Recognition of a cytochrome b5 heme-binding domain protein by a nanobody

The starting design was a 112-residue nanobody modelled against a largely helical surface of a cytochrome b5 heme-binding domain-containing protein from a yeast. All structures, and all judgments of whether a mutation strengthened, weakened or preserved binding, were computed rather than measured.

Target sequence: MSESQEQQPAQEPELNEFQKYNASVDRTKLPLFTRAQLQQYNGVDKPELYVAIRGMIYDVTHNSKSYGPGKAYNRLVGRDASRQLGTNKLQLGPNEQLEDEPDNTWYTGDLTEKQNGVVDKWGEFFRKRYKIIGMVVDQERSRK

Starting nanobody sequence: EVQLVESGGGLVQAGGSLRLSCVASGITDDDFFMAWYRQPPGNERDWVATIFDDITMYADSVKGRFTVSRDNAKNTLYLQMNSLEPEDTATYYCWDDDSEIWGQGTLVTVSS

The predicted pose of the binder on its target:
């Protein structure tokens, strides 16, 4: 019983700088954006690239090779992409059909538990790589 | 320190299948987040599939035909490609999100 093993390959992961920053965010003090304001942060109208998930806005500007104009994920930029992520439609663009809101890219109330779990895991991934810089305020459509 | 080596590409007829492998070294087991991209001749590199932990995500053009998976014991990422079409012809690259490192690529040619 005296054999000690001084290796730590299975340690709990340490928080990186993005995770530390995001864990410290006070949501009550975040800048508030309307959808119209958020849309401008698409790398064309404004140089920054913002993506929101479940109302939280992430600055993805440093990953312009994925999110920049003309790039694969640019269709998620400038909007809350929760519905796009939960339905796994990154390449189809932002327009998700709902009967009364055909341009709705964010509403997840009709998604399955599995689909909502996907949205939440993408949110966790974003918090490991991108800073939260604001919240979207005009996205509740039915139940609030 | 992270290195990615793709293999498994080749020539295949439309309707056929191939399985690509990407052997990774230097990857931690924390949040395994890797992806497959492809670059068709004369075109930009396009996203194909992503694996993050147990979540997989696919470009619409390959959904239902391609399956990404991993073998943690071998630090290997796989892309199973079925029902191949000529439009799938490309050099396929493995990407590690944490290190932002690309592999060297493996060529897939799908003939009609």
């Amino acid at each position: 019983m005296s054999e000690s093993q001084e290796q730590q390959p299975a340690q709990e992961p340490e928080l990186n700088e993005f995770q530390k920053y995001n864990a410290s965010v006070d949501r009550t003090k975040l800048p508030l954006f309307t959808r119209a304001q958020l849309q401008q942060y698409n790398g064309v109208d404004k140089p920054e690239l913002y993506v929101a998930i479940r109302g939280m806005i992430y600055d993805v500007t440093h990953n312009s090779k994925s999110y920049g104009p003309g790039k694969a994920y640019n269709r998620l930029v400038g909007r809350d992409a929760s519905r796009q992520l939960g339905t796994n439609k990154l390449q189809l663009g932002p327009n998700e059909q709902l009967e009364d809101e055909p341009d709705n890219t964010w509403y997840t109330g009709d998604l399955t538990e599995k689909q909502n779990g996907v949205v939440d895991k993408w949110g966790e991934f974003f918090r490991k790589r991108y800073k939260i810089i604001g919240m979207v305020v005009d996205q509740e459509r039915s139940r609030k | 320190e992270v290195q990615l080596v793709e293999s498994g590409g080749g020539l295949v007829q439309a309707g056929g299948s191939l399985r690509l492998s990407c052997v990774a070294s230097g990857i931690t087991d924390d949040d395994f987040f890797m992806a497959w991209y492809r670059q068709p001749p004369g075109n930009e590199r396009d996203w194909v599939a992503t694996i993050f932990d147990d979540i997989t995500m696919y470009a619409d053009s390959v959904k239902g035909r391609f399956t990404v998976s991993r073998d943690n014991a071998k630090n290997t990422l796989y892309l199973q490609m079925n029902s191949l079409e000529p439009e799938d012809t490309a050099t396929y690259y493995c990407w590690d999100d944490d290190s932002e490192i690309w592999g060297q690529g493996t060529l897939v040619t799908v003939s009609s």

Numbering runs sequentially along each chain and follows no antibody scheme. In the nanobody's CDR1, F33 lay against target W122 and F125, and D31 formed a salt bridge with target K128. In CDR2, F52 rested on target K121 and F125, D53 paired with that same lysine, and M57 met target L90 and W122. Framework W47 covered target A72 and Y73, hydrogen bonding to the tyrosine. In CDR3, W95 leaned on target K65, while D97 touched target F125 and formed a salt bridge with target R129.

Against the starting design, F33→V was predicted to give a better binder. The valine kept the contacts that phenylalanine had made with target W122 and F125. A compact hydrophobic side chain may have fitted against these bulky aromatics more comfortably than another ring. This variant became the working design.

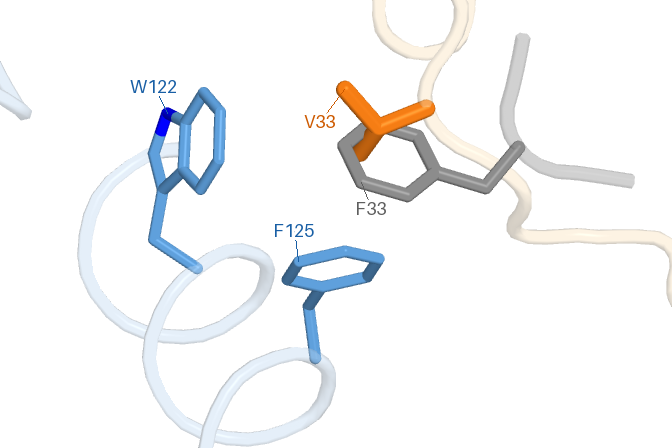
Binder F33→V beside target W122 and F125, with the old side chain in gray, the new one in orange and target residues in blue. Only one of the repeated predictions is pictured each time, with dashes for its possible hydrogen bonds; some don't hold up in repeat predictions, and the text doesn't count them.

D54→G probably left the nanobody binding less tightly, and it was not kept. The CDR2 aspartate had only grazed target K114, and glycine made no lasting contact. Elsewhere, binder W47 lost its packing against target Y73, suggesting that a more flexible loop had disturbed the wider fit.

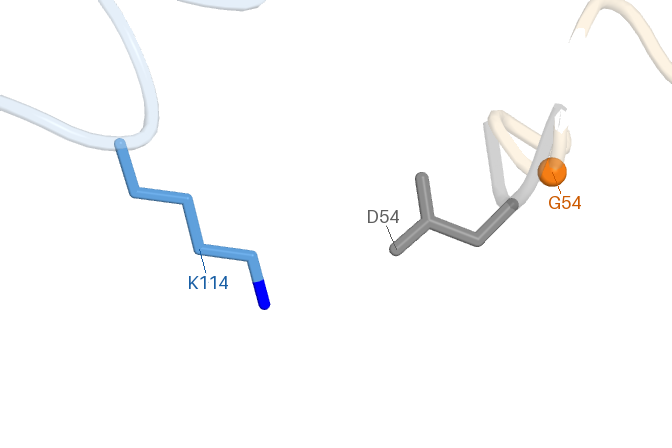
Binder D54→G, shown with target K114.

When D53→G was introduced into the working design, predicted binding was weakened. The aspartate had lain against target K121 and formed a salt bridge with it, whereas glycine hardly reached the lysine. Loss of the charge pair was the likeliest cause, and D53 stayed.

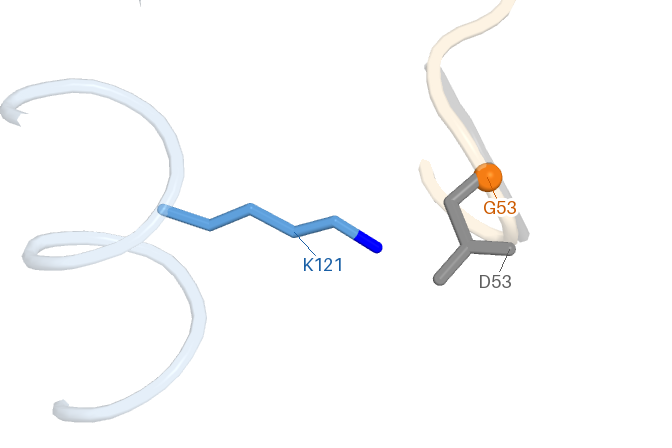
Binder D53→G, shown with target K121.

Against the working design, F52→Q was predicted to give a far poorer binder and was discarded. The phenylalanine had covered target K121, W122 and F125, but with glutamine the nanobody could not be placed reliably. A polar amide presumably made a poor partner for the aromatic rings and the lysine's hydrocarbon stem.

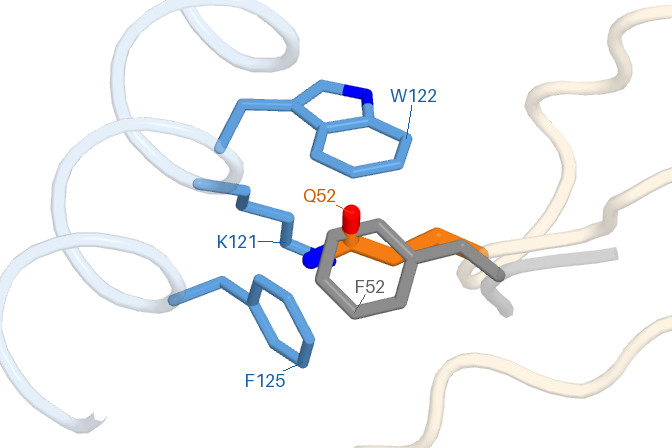
Binder F52→Q with target K121, W122 and F125.

With F32→W, the nanobody was expected to bind about as tightly as before. Neither aromatic side chain at this CDR1 position held a consistent contact with the target, so the larger ring apparently had little to add. The working design kept F32.

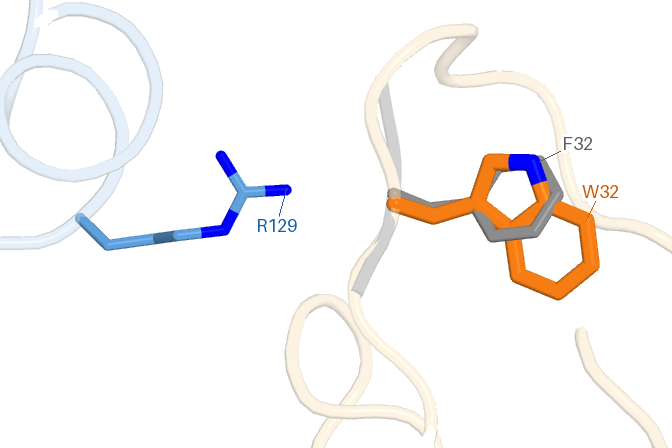
Binder F32→W, shown with target R129.

When D97→E was introduced, predicted binding improved, and the mutation was carried forward. In the working design, the aspartate had hydrogen bonded to target N63 and paired with target R129. Glutamate gave up the salt bridge but kept the bond to N63, added one to target S66 and lay against target F125. Its extra methylene probably brought the carboxylate within better reach of these polar partners.

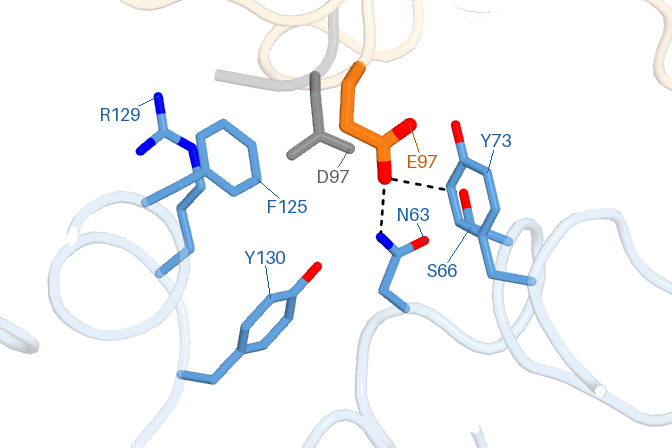
Binder D97→E among target N63, S66, Y73, F125, R129 and Y130.

Compared with the working design, V33→N was predicted to be a much poorer binder. Valine had been resting on target F125, and the asparagine variant had no dependable bound arrangement. Since the two side chains are similar in size, polarity against an aromatic surface was the probable fault. V33 remained.

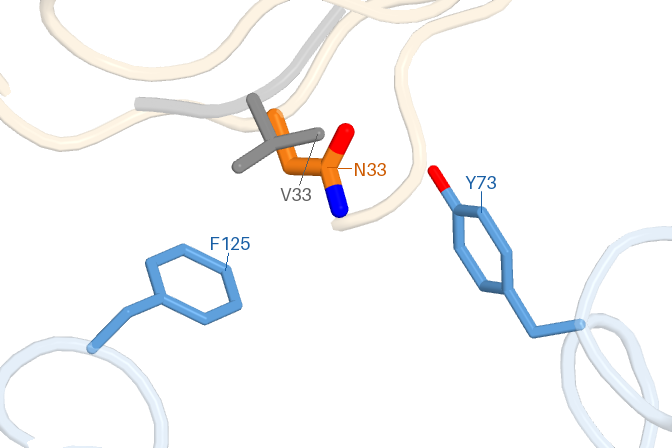
Binder V33→N with target Y73 and F125.

D98→E probably left binding about as tight as it had been, and it was not adopted. The CDR3 aspartate's salt bridge with target R129 gave way to a backbone hydrogen bond. Meanwhile binder E97 gained a backbone hydrogen bond to that arginine and binder E100 gained a salt bridge to it, so the neighbors may have made up the loss.

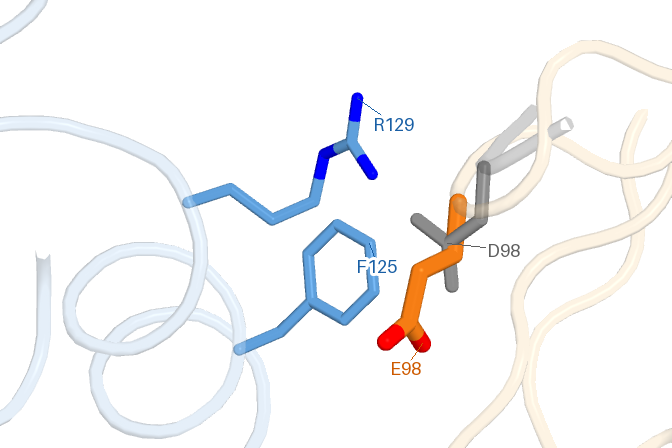
Binder D98→E with target F125 and R129.

When T56→I was introduced, computed binding was essentially unchanged. The CDR2 threonine had brushed target N88, and isoleucine formed a backbone hydrogen bond with it. Such a bond needs no particular side chain, which may explain the tolerance. The working design retained T56.

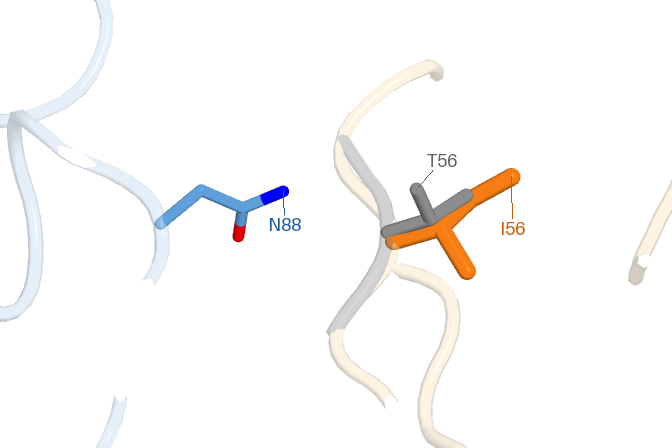
Binder T56→I, shown with target N88.

Against the working design, E97→L was predicted to give a far poorer binder and was set aside. Glutamate had hydrogen bonded to target N63 and S66 while touching target F125, and the leucine variant yielded no convincing complex. A leucine side chain can pack but cannot hydrogen bond, which suggested that the polar contacts were the important ones here.

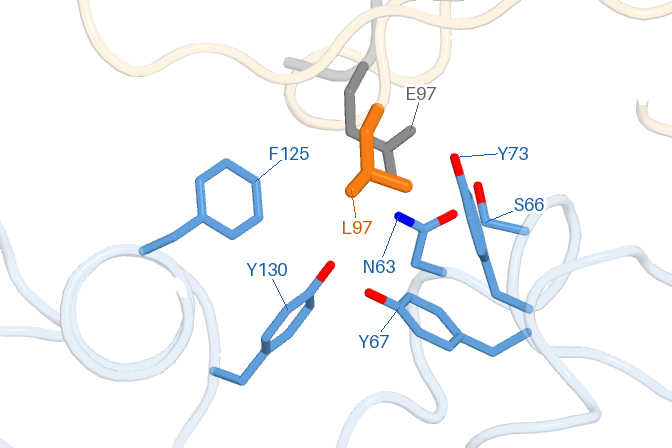
Binder E97→L among target N63, S66, Y67, Y73, F125 and Y130.

With E100→Q, the nanobody was expected to bind more tightly, and this variant became the working design. The CDR3 glutamate had made only glancing contact with target K65, whereas glutamine hydrogen bonded to target N63. A neutral amide can donate hydrogen bonds as well as accept them, and it may also have eased repulsion in a loop already carrying E97 and D98.

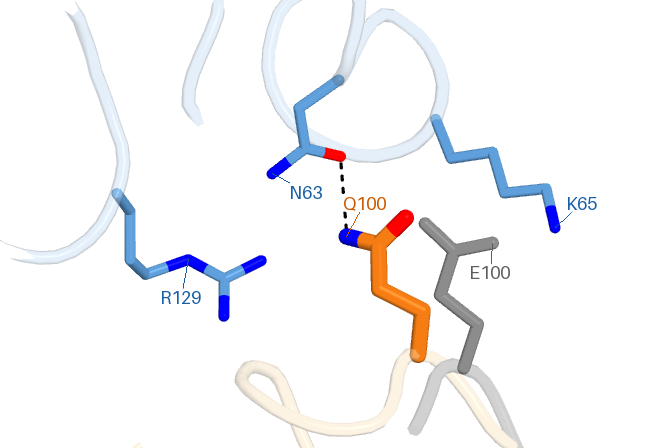
Binder E100→Q with target N63, K65 and R129.

When D30→T + D54→Q + I55→V were introduced together, predicted binding was greatly weakened, and none was kept. Binder position 30 had no stable contact before or after, and position 54 lost a faint touch on target K121. V55 still met target V118, as isoleucine had, and also reached target N88. That asparagine gained a backbone hydrogen bond with binder T56 but lost its packing with binder M57. These modest shifts did not explain so large a loss, and no single mutation could be blamed.

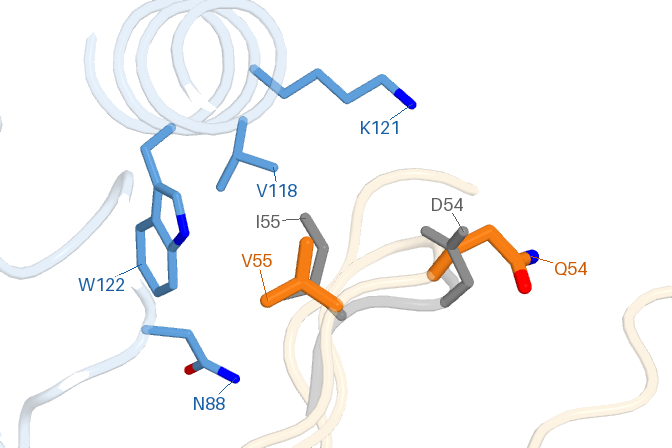
Binder I55→V + D54→Q with target N88, V118, K121 and W122.

Relative to the working design, E97→H was predicted to be a much poorer binder. Glutamate had been hydrogen bonded to target N63 and S66, and with histidine no trustworthy placement emerged. Although histidine can hydrogen bond, its rigid, mostly neutral ring probably could not stand in for a carboxylate. E97 stayed.

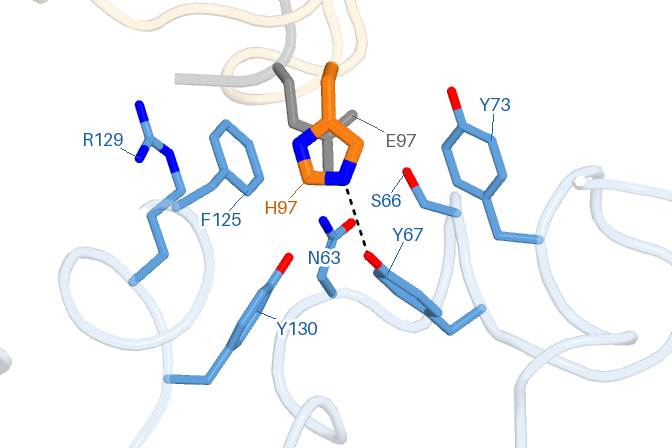
Binder E97→H among target N63, S66, Y67, Y73, F125, R129 and Y130.

With I55→G, the nanobody was expected to bind far less tightly, so I55 was retained. The isoleucine had sat against target V118, while the position of the glycine variant on the target was uncertain. Removing the side chain probably cost hydrophobic contact and may also have loosened CDR2.

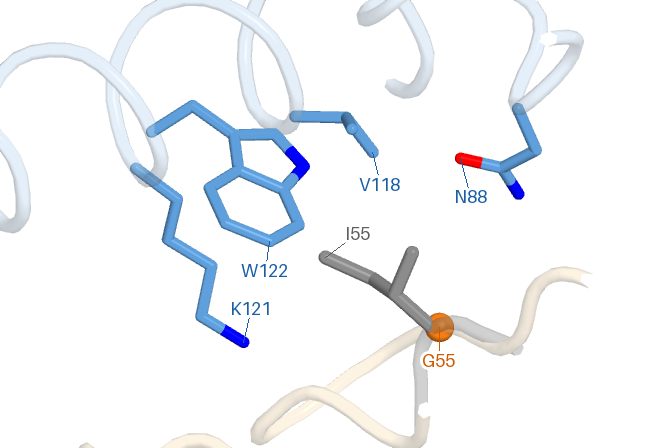
Binder I55→G, laid onto the earlier design's pose, with target N88, V118, K121 and W122.

When F52→M + M57→H + Q100→N were introduced, modelled binding was greatly weakened, and the set was dropped. M52 kept target W122 and F125 but lost target K121. H57 preserved methionine's contacts with target N88, L90 and W122, adding packing against target Y73 and hydrogen bonds to Y73 and N88. N100 touched target K65 instead of bonding to target N63.

Elsewhere, binder T56 gained a backbone hydrogen bond to target N88, and binder E97 settled against target N63. However, target Y73 lost its packing with binder W47 and its hydrogen bond with binder T50, and the salt bridge between binder D60 and target R75 disappeared. The losses may have outweighed the gains, though the mutations' separate effects were unknown.

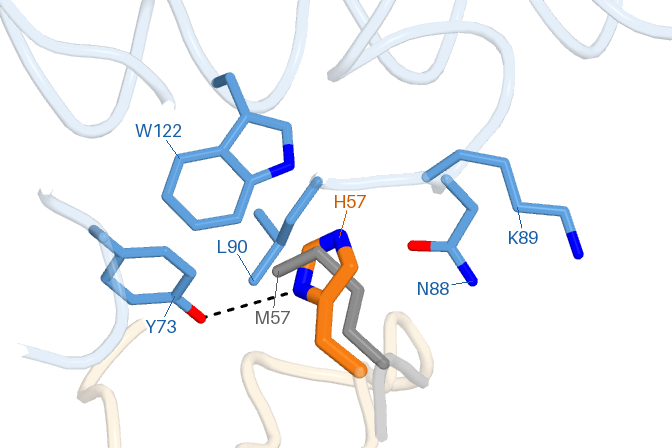
Binder M57→H with target Y73, N88, K89, L90 and W122.

Against the working design, D29→F was predicted to give a better binder, and it was carried forward. Neither the aspartate nor the phenylalanine at this CDR1 position engaged the target consistently, so the contacts did not explain the gain. An effect on loop shape or charge was possible.

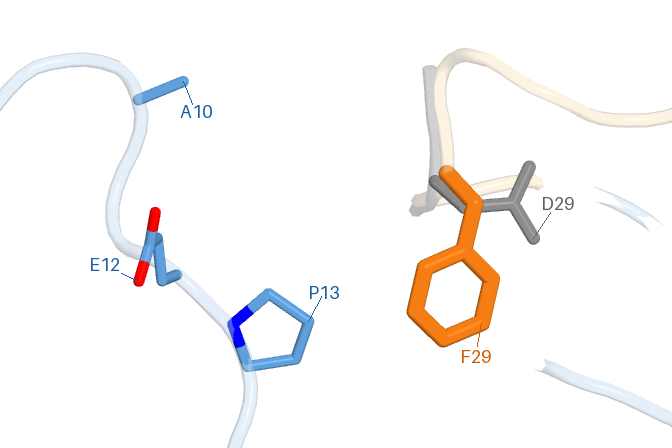
Binder D29→F, shown with target A10, E12 and P13.

With F32→Y + M34→L + F52→L, the nanobody was expected to bind more tightly, and all three were kept. Y32 lightly touched target F125 and R129, where phenylalanine had made no lasting contact, and binder position 34 remained without a steady partner. L52 lost the ring's contact with target K121 but held target W122 and F125, while binder I55 gained contact with W122. Position 52 thus appeared not to require an aromatic ring, although no one mutation could take the credit.

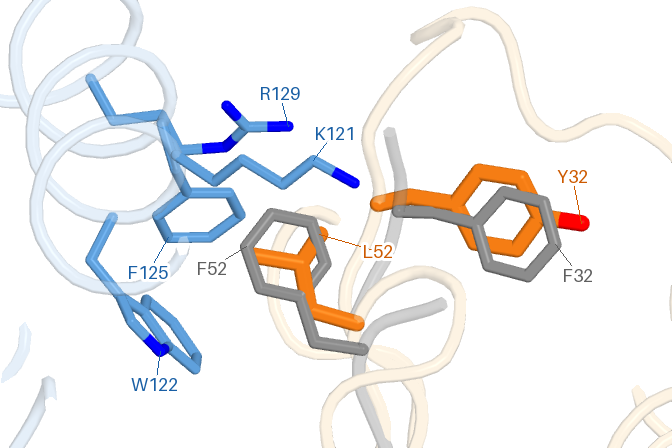
Binder F52→L + F32→Y with target K121, W122, F125 and R129.

This variant was the best overall, carrying D29→F + F32→Y + F33→V + M34→L + F52→L + D97→E + E100→Q. It was predicted to bind far better than the starting design, and its interface was modelled with confidence.

Final nanobody sequence: EVQLVESGGGLVQAGGSLRLSCVASGITFDDYVLAWYRQPPGNERDWVATILDDITMYADSVKGRFTVSRDNAKNTLYLQMNSLEPEDTATYYCWDEDSQIWGQGTLVTVSS

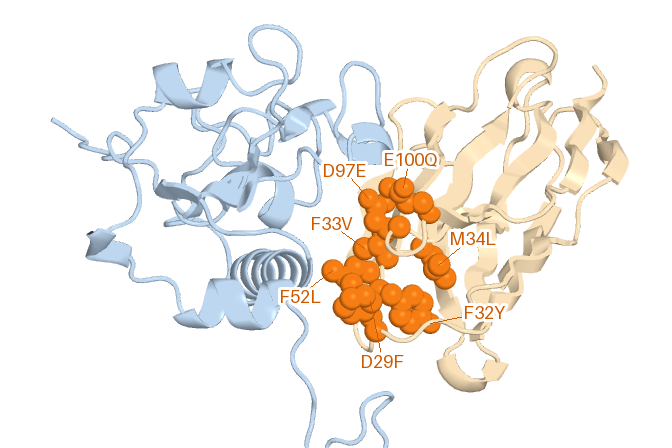
The whole final complex, with the target in pale blue, the binder in pale orange and side chains that differ from the start as orange spheres.

In this model, a hydrophobic center was surrounded by mostly polar contacts. Binder D31 formed salt bridges with target K128 and R129, binder D98 also paired with R129, and binder F29 now lay against that arginine. Binder W47 and T50 held target Y73, binder M57 covered target N88, L90 and W122, and binder D60 paired with target R75. Binder K63 sat near the like charge of target K89, a possible liability that went untested.

The predictions favored a binder that met the target helix bearing V118, W122 and F125 with hydrophobic side chains, in the best design valine at 33, leucine at 52 and isoleucine at 55. They also favored aspartate at 53 opposite target K121, glutamate at 97 to reach target N63 and S66, and glutamine at 100 beside target N63. Binder positions 32, 56 and 98 tolerated the substitutions tried. The changes to avoid were polar amides at 33 or 52, glycine at 53, 54 or 55, and leucine or histidine in place of the carboxylate at 97.